# Substitutions in a minibinder against an IrrE N-terminal-like domain-containing protein

The target is an IrrE N-terminal-like domain-containing protein from the Parcubacteria group.

Target sequence: MEVLTDYVCWFFIKNMRQPDYQMVKETAQKVLNDNYVISPPIDIFDIANSYGFQINELDFGEEYNKVAGFITPKKRVIYINKNDSENRKKFSIAHELGHWLLHKKELETMPEKYAILLRIPLGQTENDPIEKEANCFAANLLVPKDMLDKHKGKDINEIAEIFAVSKDVIGFRMKFEYGN

Starting binder, the first baseline: MIVSKITFEFMIDGDDITIRITLFEDPNGDRFYLVAVTEENDGPIRTRFYAFDTPDVDPGDVLAEVIRRIRESR

Structure prediction before any mutation:
């Protein structure tokens, strides 16, 4: 019995899936194409609306100040923390939309884990391939490769202003596409 | 908008557990729960969050489900 339990645990750990970044990139590009988006900044509110989502900004209160957003797929509502910066709100919407497009099963079976978005604190410990995919989707949607390529060599602050996102998102995209 | 807030305090497996259940209503009248669970012991304080899109469920049922998930995660 103990041997079987150890084998199942070992097999499960060894067969944990990896993030599928190719699928993420292709999905983000399809969303942009379907919405006729050709230049930055990307209007994530309009894109979410095109899938039938309403965006509601709410004050979650002090107890939930780490909560950036929450998606209700059946009602087609994305709630976002009204106290977040405009750039953070955009990322939160894109992240939740990513879960709806990429992770419908996980939203349905584990909504407590994937429907709610927390602000990522510095030094966050555990990475989840589902969360990695949603973050990658959000960054690729808001800062598409083809558009970013046109601004290579510009200062990171200027690029962040062009795309209307945080420098952290631009830094993530630069590292992802160009290795640093 | 916050509709109601209820706080519960427990000792589970020697840890101090605070469960805050908050019912929200959006401008369309749709309701949902957010739950904050704070676990306090000799180490760092940990807070976990849950969301329930089940407005017809009362806070007692939400609490029972949250406690079930806490016990399963241990």
């Amino acid at each position: 019995m103990e041997v079987l339990t150890d084998y199942v645990c070992w097999f499960f750990i060894k067969n944990m899936r990896q993030p599928d970044y190719q699928m993420v990139k292709e999905t983000a590009q399809k969303v942009l194409n379907d919405n006729y988006v050709i230049s930055p900044p990307i209007d994530i509110f309009d894109i979410a609306n095109s899938y039938g989502f309403q965006i509601n900004e709410l004050d979650f209160g002090e107890e939930y100040n780490k909560v950036a957003g929450f998606i209700t797929p059946k009602k087609r509502v994305i709630y976002i923390n009204k106290n977040d910066s405009e750039n953070r709100k955009k990322f939160s919407i894109a992240h939740e939309l990513g879960h709806w497009l990429l992770h419908k099963k996980e939203l349905e079976t584990m909504p407590e884990k994937y429907a709610i978005l927390l602000r990522i604190p510095l030094g966050q410990t555990e990475n989840d391939p589902i969360e990695k995919e949603a973050n990658c989707f959000a960054a690729n949607l808001l800062v598409p490769k083809d558009m970013l390529d046109k601004h290579k060599g510009k200062d990171i602050n200027e690029i962040a202003e062009i795309f209307a996102v945080s420098k952290d998102v631009i830094g993530f995209r630069m590292k992802f596409e160009y290795g640093n | 908008m916050i509709v109601s807030k209820i706080t519960f305090e427990f000792m589970i497996d020697g840890d101090d557990i605070t469960i805050r259940i908050t019912l929200f209503e959006d401008p369309n009248g749709d309701r949902f729960y957010l739950v904050a669970v704070t676990e306090e012991n000799d180490g760092p304080i940990r807070t976990r969050f849950y969301a329930f899109d089940t407005p017809d469920v009362d806070p007692g049922d939400v609490l029972a489900e949250v406690i079930r998930r806490i016990r399963e995660s241990r």

All structures and outcomes here are computed rather than measured, and real binding may differ.

## Variant 1

Q: Does V35Y improve predicted binding?

A: No, it is a predicted regression. Binder position 35, on strand 3, only grazes target Y64 as either valine or tyrosine. Binder F32 gains contact with target F60, but the contacts do not explain the decline.

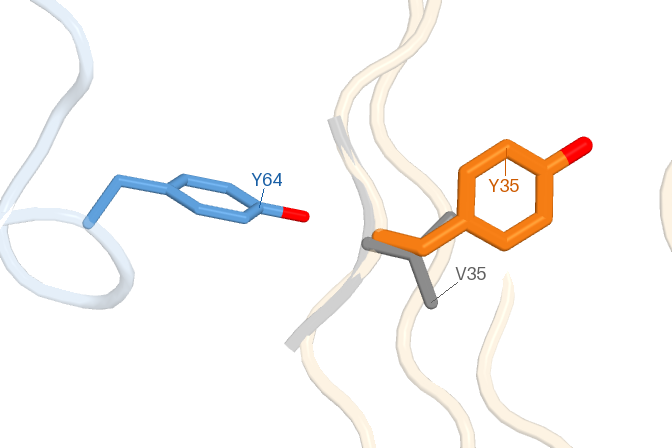
V35Y near target Y64, with the old side chain gray, the new one orange and target residues blue. In every panel, a dashed line is a polar contact in that particular model; the text counts only contacts that most of the models share.

## Variant 2

Q: With R20I, does the modelled binder hold the target any differently?

A: Yes, it is predicted to hold better. On strand 2, isoleucine keeps arginine's contact with target E63 and its backbone hydrogen bond to target Y64, while binder K5 now rests against E63. Arginine makes no salt bridge here, so a compact, strand-favoring residue may do the same job with less flexibility. This becomes the baseline.

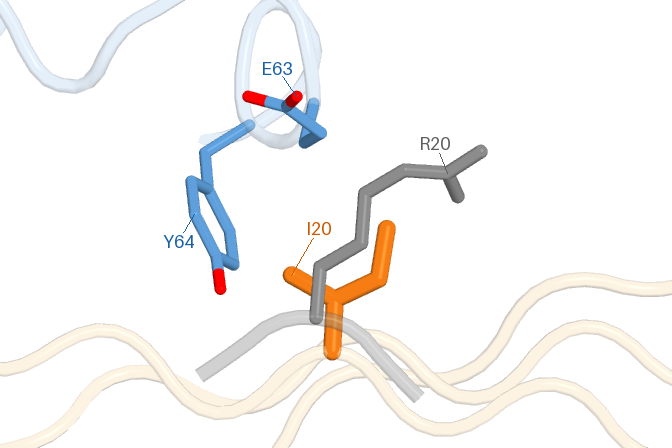
R20I beside target E63 and Y64.

## Variant 3

Q: Is L34F+V35T+R69A predicted to enhance affinity, reduce it or leave it unchanged?

A: Reduce it, by a large margin. On strand 3, F34 keeps leucine's contacts with target F60 and Y64 and adds V67, F70 and I116, while T35 still only brushes Y64. On the binder's helix, A69 gives up a salt bridge to target E112. The ring may crowd its site, but no substitution is tested separately.

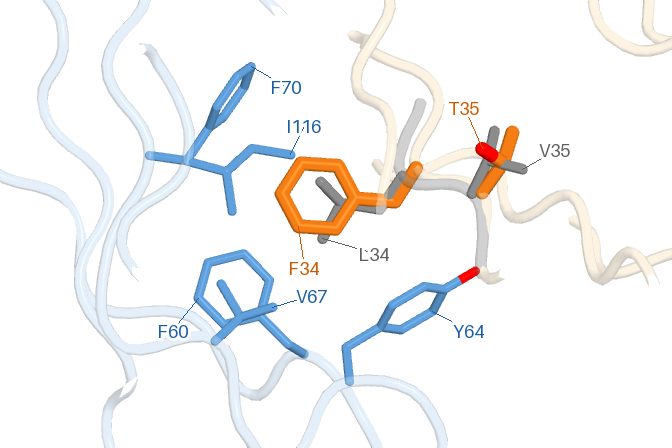
L34F and V35T with target F60, Y64, V67, F70 and I116.

## Variant 4

Q: True or false: I20L+F24M+Y50N changes predicted binding very little.

A: False; predicted binding deteriorates. Binder L20 adds contact with target Y64, but M24 on strand 2 loses it, keeping only target F60. On strand 4, N50 merely skims target E112, which tyrosine lay against. Losing these rings plausibly outweighs the gain.

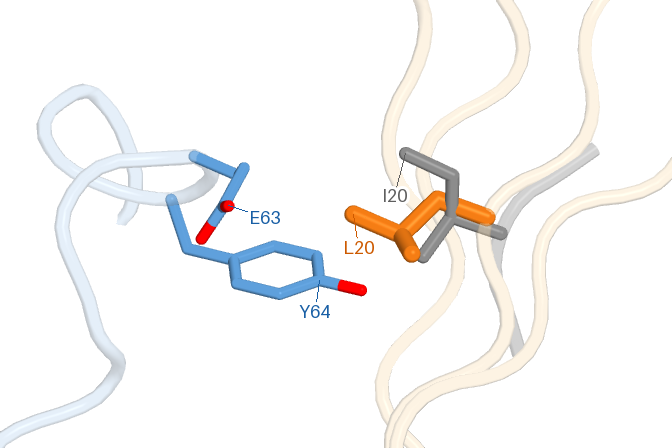
I20L beside target E63 and Y64.

## Variant 5

Q: Is F32V+L34M+T47F+F49M favorable or unfavorable in the model?

A: Strongly unfavorable, and the binder cannot be placed reliably. In the baseline, binder F32 covers target L58, F70 and Y79, L34 meets F60 and Y64, and F49 spans Y64, V67 and L118. Binder T47 has no lasting contact. Smaller or more flexible replacements probably undermine this hydrophobic center.

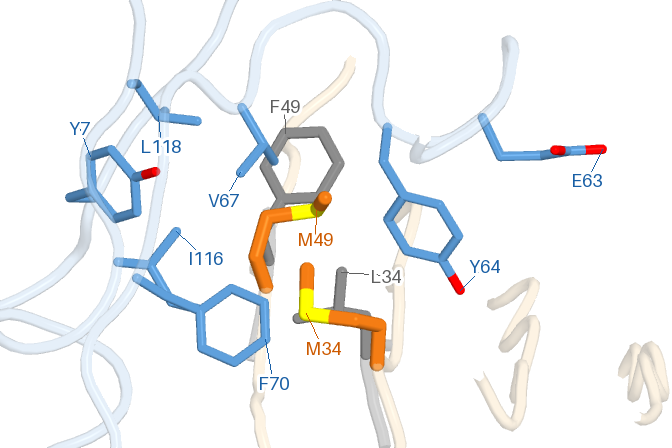
F49M and L34M with target Y64, V67, F70, I116 and L118.

## Variant 6

Q: Does R48E+Y50H+D53G improve or worsen predicted binding?

A: Neither; it looks neutral, although the binder shifts. On strand 4, E48 trades contact with target Y7 for a salt bridge to R119, and H50 leaves target E112. Loop residue G53 exchanges target T72 for a backbone hydrogen bond with K113. Binder D30 gains a salt bridge and R69 loses one. Gains and losses may cancel, and the baseline stays.

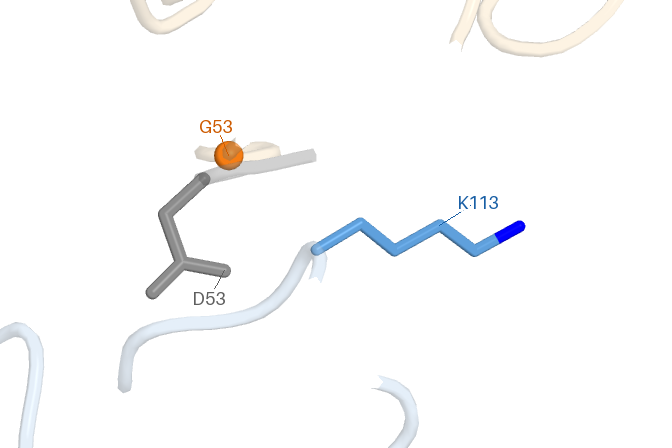
D53G near target K113, with the old binder laid onto the new pose.

## Variant 7

Q: Does D26L represent an improvement in predicted binding?

A: No, a large predicted regression. Binder D26, on strand 2, hydrogen-bonds to target N56 and Y79. Leucine leans on target L58 and Y79 but cannot make those bonds, and binder N28 also loses its bond to target Q54. This lone substitution suggests that the site needs a polar partner more than extra hydrophobic surface.

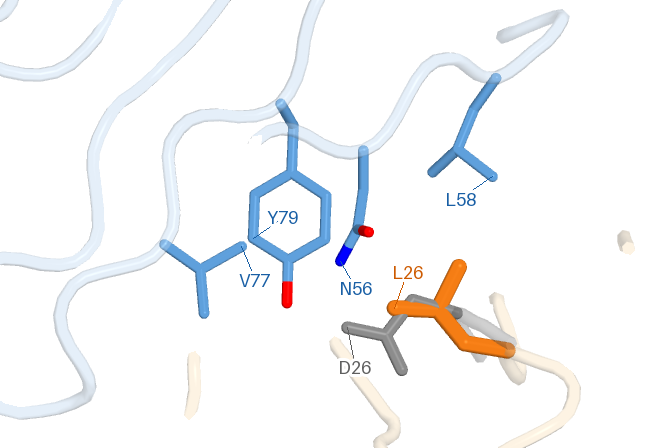
D26L among target N56, L58, V77 and Y79.

## Variant 8

Q: If we swap in D26E+L34F+A51L, does the predicted hold change?

A: Yes, it weakens greatly, leaving no dependable binding position. Binder E26 keeps the charge but may overshoot target N56 and Y79. F34 and L51 add bulk where leucine already meets target F60 and Y64, and alanine, on strand 4, meets F70 and I116. Any of these could be responsible.

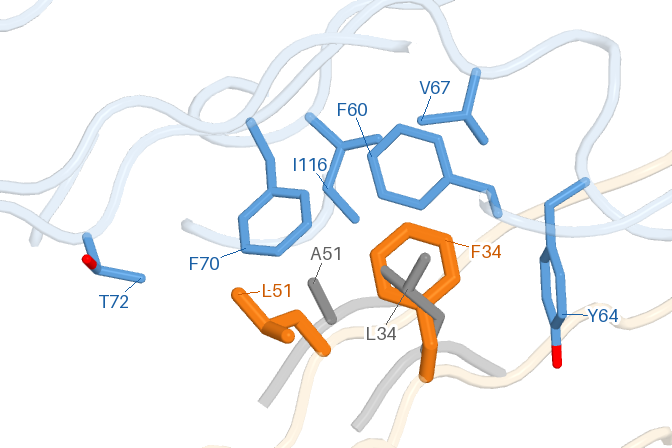
L34F and A51L with target F60, Y64, F70 and I116.

## Variant 9

Q: How would you categorize the predicted effect of M1R+F24V+N28Q+F49Q on affinity?

A: Sharply affinity-reducing, with no trustworthy modelled complex. Binder M1 only grazes target L58, and N28Q lengthens the loop residue bonded to target Q54. The likelier causes are F24V and F49Q, which remove aromatic rings from around target Y64.

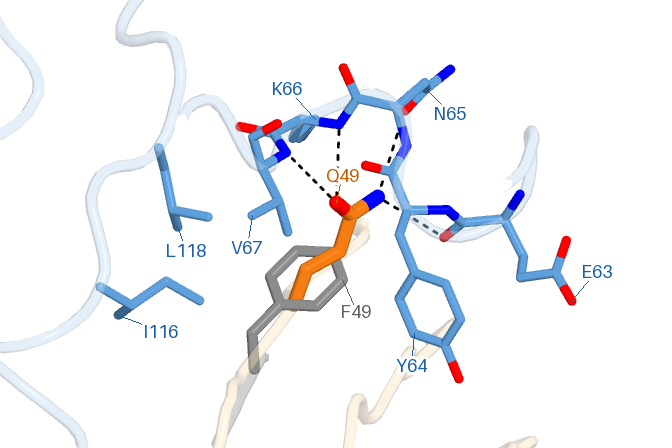
F49Q with target Y64, K66, V67 and L118.

## Variant 10

Q: True or false: I20Y+D26L+L34Y leaves predicted binding much like the baseline's.

A: False; predicted binding deteriorates severely, and the binder's placement becomes uncertain. D26L, already costly alone, removes the groups that bond to target N56 and Y79. The tyrosines add bulk near target E63 and Y64, but their own effect cannot be separated.

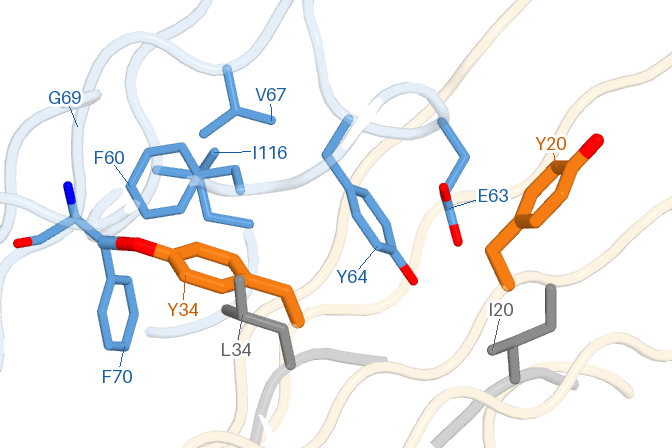
L34Y and I20Y with target F60, E63, Y64 and F70.

## Variant 11

Q: State whether R31H+L34F+F49L+Y50N is predicted to be favorable or unfavorable.

A: Very unfavorable. On strand 3, H31 makes a backbone hydrogen bond to target K75, and F34 reaches V67 and F70. However, binder L49 gives up target K66, V67 and L118 while gaining I116, and binder N50 and R69 both loosen from target E112. Extra bulk at 34 apparently cannot compensate, and may itself hurt.

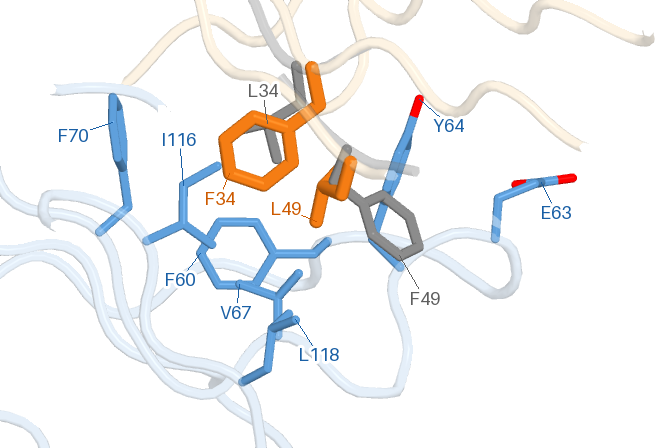
F49L and L34F with target Y64, V67, F70, I116 and L118.

## Variant 12

Q: Can you tell me whether D16P+V35S+A36K+A51P improves or worsens predicted binding?

A: It improves it. On strand 3, K36 keeps alanine's contact with target Y64 and adds a salt bridge to E63 and a hydrogen bond to its backbone. Binder P51 retains target F70 and I116 while reaching P111 and E112. Binder P16 stays off the interface, S35 remains marginal, and I20 loses its backbone bond to Y64. Charge pairing and proline's compact ring are plausible contributors, though neither is isolated. All four substitutions enter the baseline.

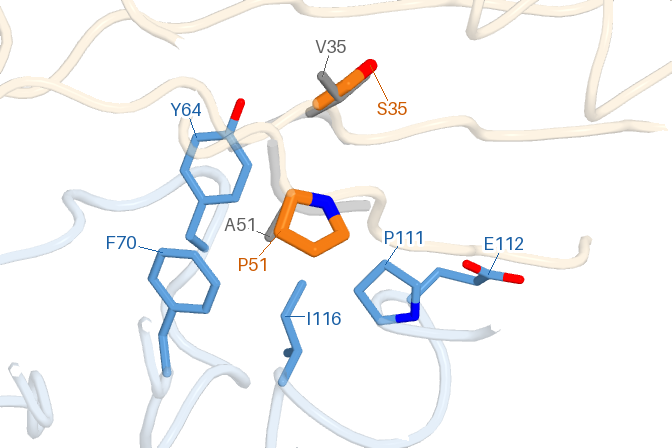
A51P and V35S with target Y64, F70, P111, E112 and I116.

## Variant 13

Q: Is D26A+K36W+P55R an improvement in predicted binding?

A: No, a steep predicted regression, without a reliable docking position. Alanine cannot make binder D26's bonds to target N56 and Y79, and tryptophan cannot pair with target E63 as K36 does. These losses probably matter more than replacing loop residue P55, which only brushes target K75.

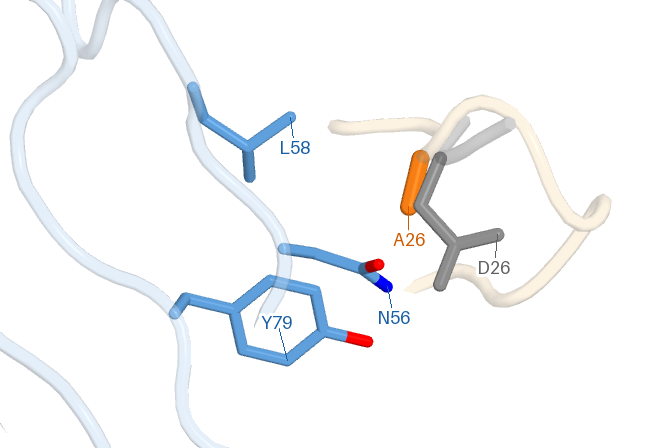
D26A beside target N56, L58 and Y79.

## Variant 14

Q: With K5Q+D30N+R69L, does the binder hold on any differently in the model?

A: Yes, it is predicted to hold better. Binder Q5, on strand 1, lightly touches target E63 and Y64, and N30, on strand 3, skims K75, V77 and Y79, much as their predecessors do. Binder L69 loses the salt bridge to target E112, which therefore looks dispensable. The contacts do not explain the gain. This is the new baseline.

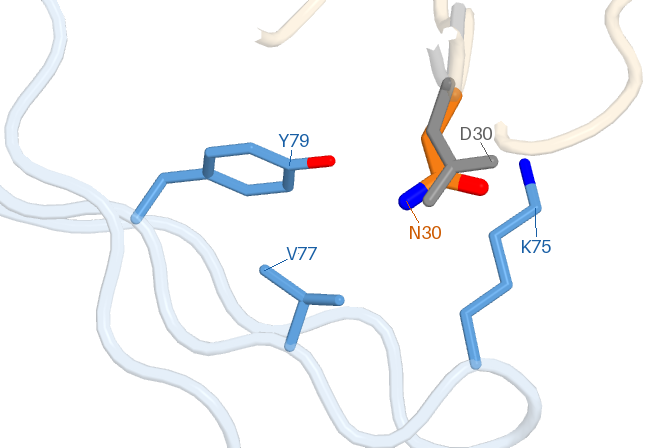
D30N near target K75, V77 and Y79.

## Variant 15

Q: Categorize F32E+S35V+Y50K by its predicted effect on affinity.

A: Strongly affinity-reducing, and the model finds no convincing arrangement. F32E puts a charge where the binder's ring lies against target L58, F60, F70 and Y79, the likeliest problem. S35V restores a starting residue, and Y50K removes the ring beside target E112.

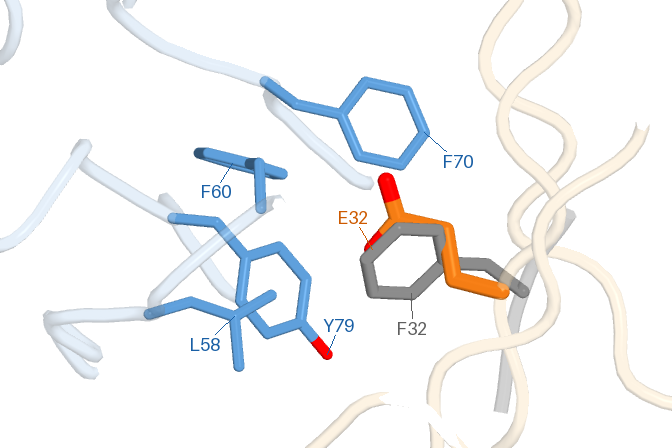
F32E with target L58, F60, F70 and Y79, the variant laid onto the earlier design's pose.

## Variant 16

Q: True or false: E25A+N28V+S35A+Y50E has little effect on predicted binding.

A: False; predicted binding falls markedly. Binder E50 sits close to target E112, where like charges probably repel. Binder V28 loses the hydrogen bond to target Q54, and L34 loses target F70, although I20 regains its backbone bond to Y64. Binder A25 and A35 remain peripheral.

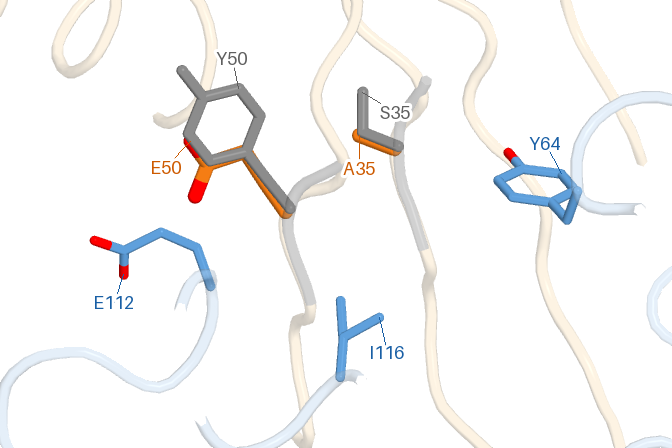
Y50E and S35A with target Y64, E112 and I116.

## Variant 17

Q: Is I6K+I17A+N28D+R68E favorable or unfavorable for predicted binding?

A: Neither; it looks neutral. Binder positions 6, 17 and 68 make no lasting target contact before or after. D28 gives up the bond to target Q54 and only grazes N56, suggesting that this bond is not essential. The baseline stays.

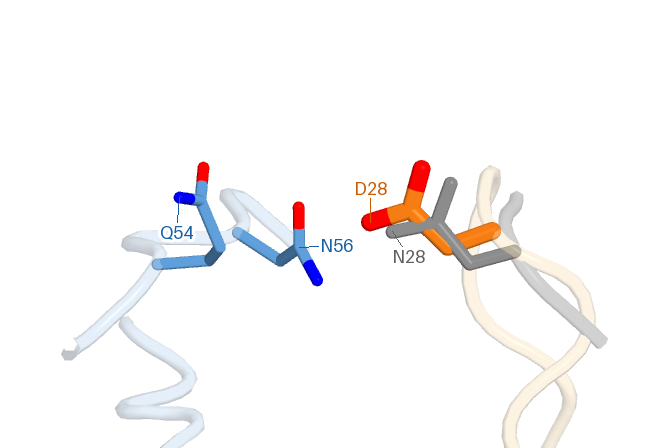
N28D near target Q54 and N56.

## What the predictions favor

Variant 14 is the best design, with a confidently modelled interface and far better predicted binding than the start. It carries K5Q+D16P+R20I+D30N+V35S+A36K+A51P+R69L.

Final sequence: MIVSQITFEFMIDGDPITIIITLFEDPNGNRFYLSKVTEENDGPIRTRFYPFDTPDVDPGDVLAEVIRLIRESR

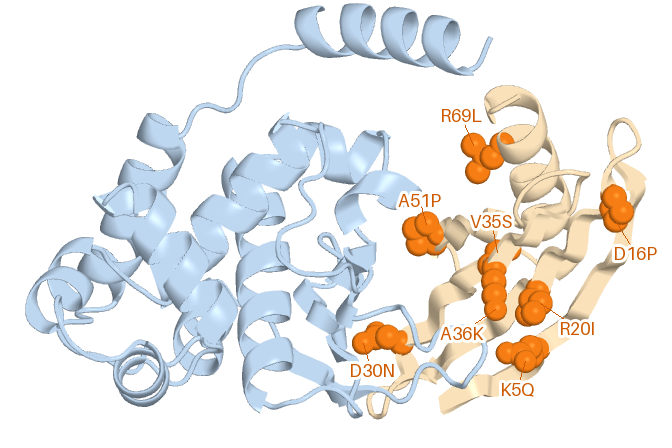
The final complex, with the target pale blue, the binder pale orange and side chains that differ from the start as orange spheres.

The predictions favor a binder sheet with aromatic F24, F32 and F49 and the smaller L34 covering the target's hydrophobic patch around F60, Y64 and F70. At its edges, binder D26 supplies short polar bonds to target N56 and Y79, and T22 bonds to Y64. Isoleucine suits binder position 20. Lysine at 36, facing target E63, and proline at 51, against target F70 and P111, look useful, though they are tested only together.

The predictions disfavor leucine at binder position 26 and tyrosine at 35. Evidence from combined substitutions also argues against removing the central aromatic rings, putting a ring at 34, burying a charge at 32 or placing an acid at 50 beside target E112.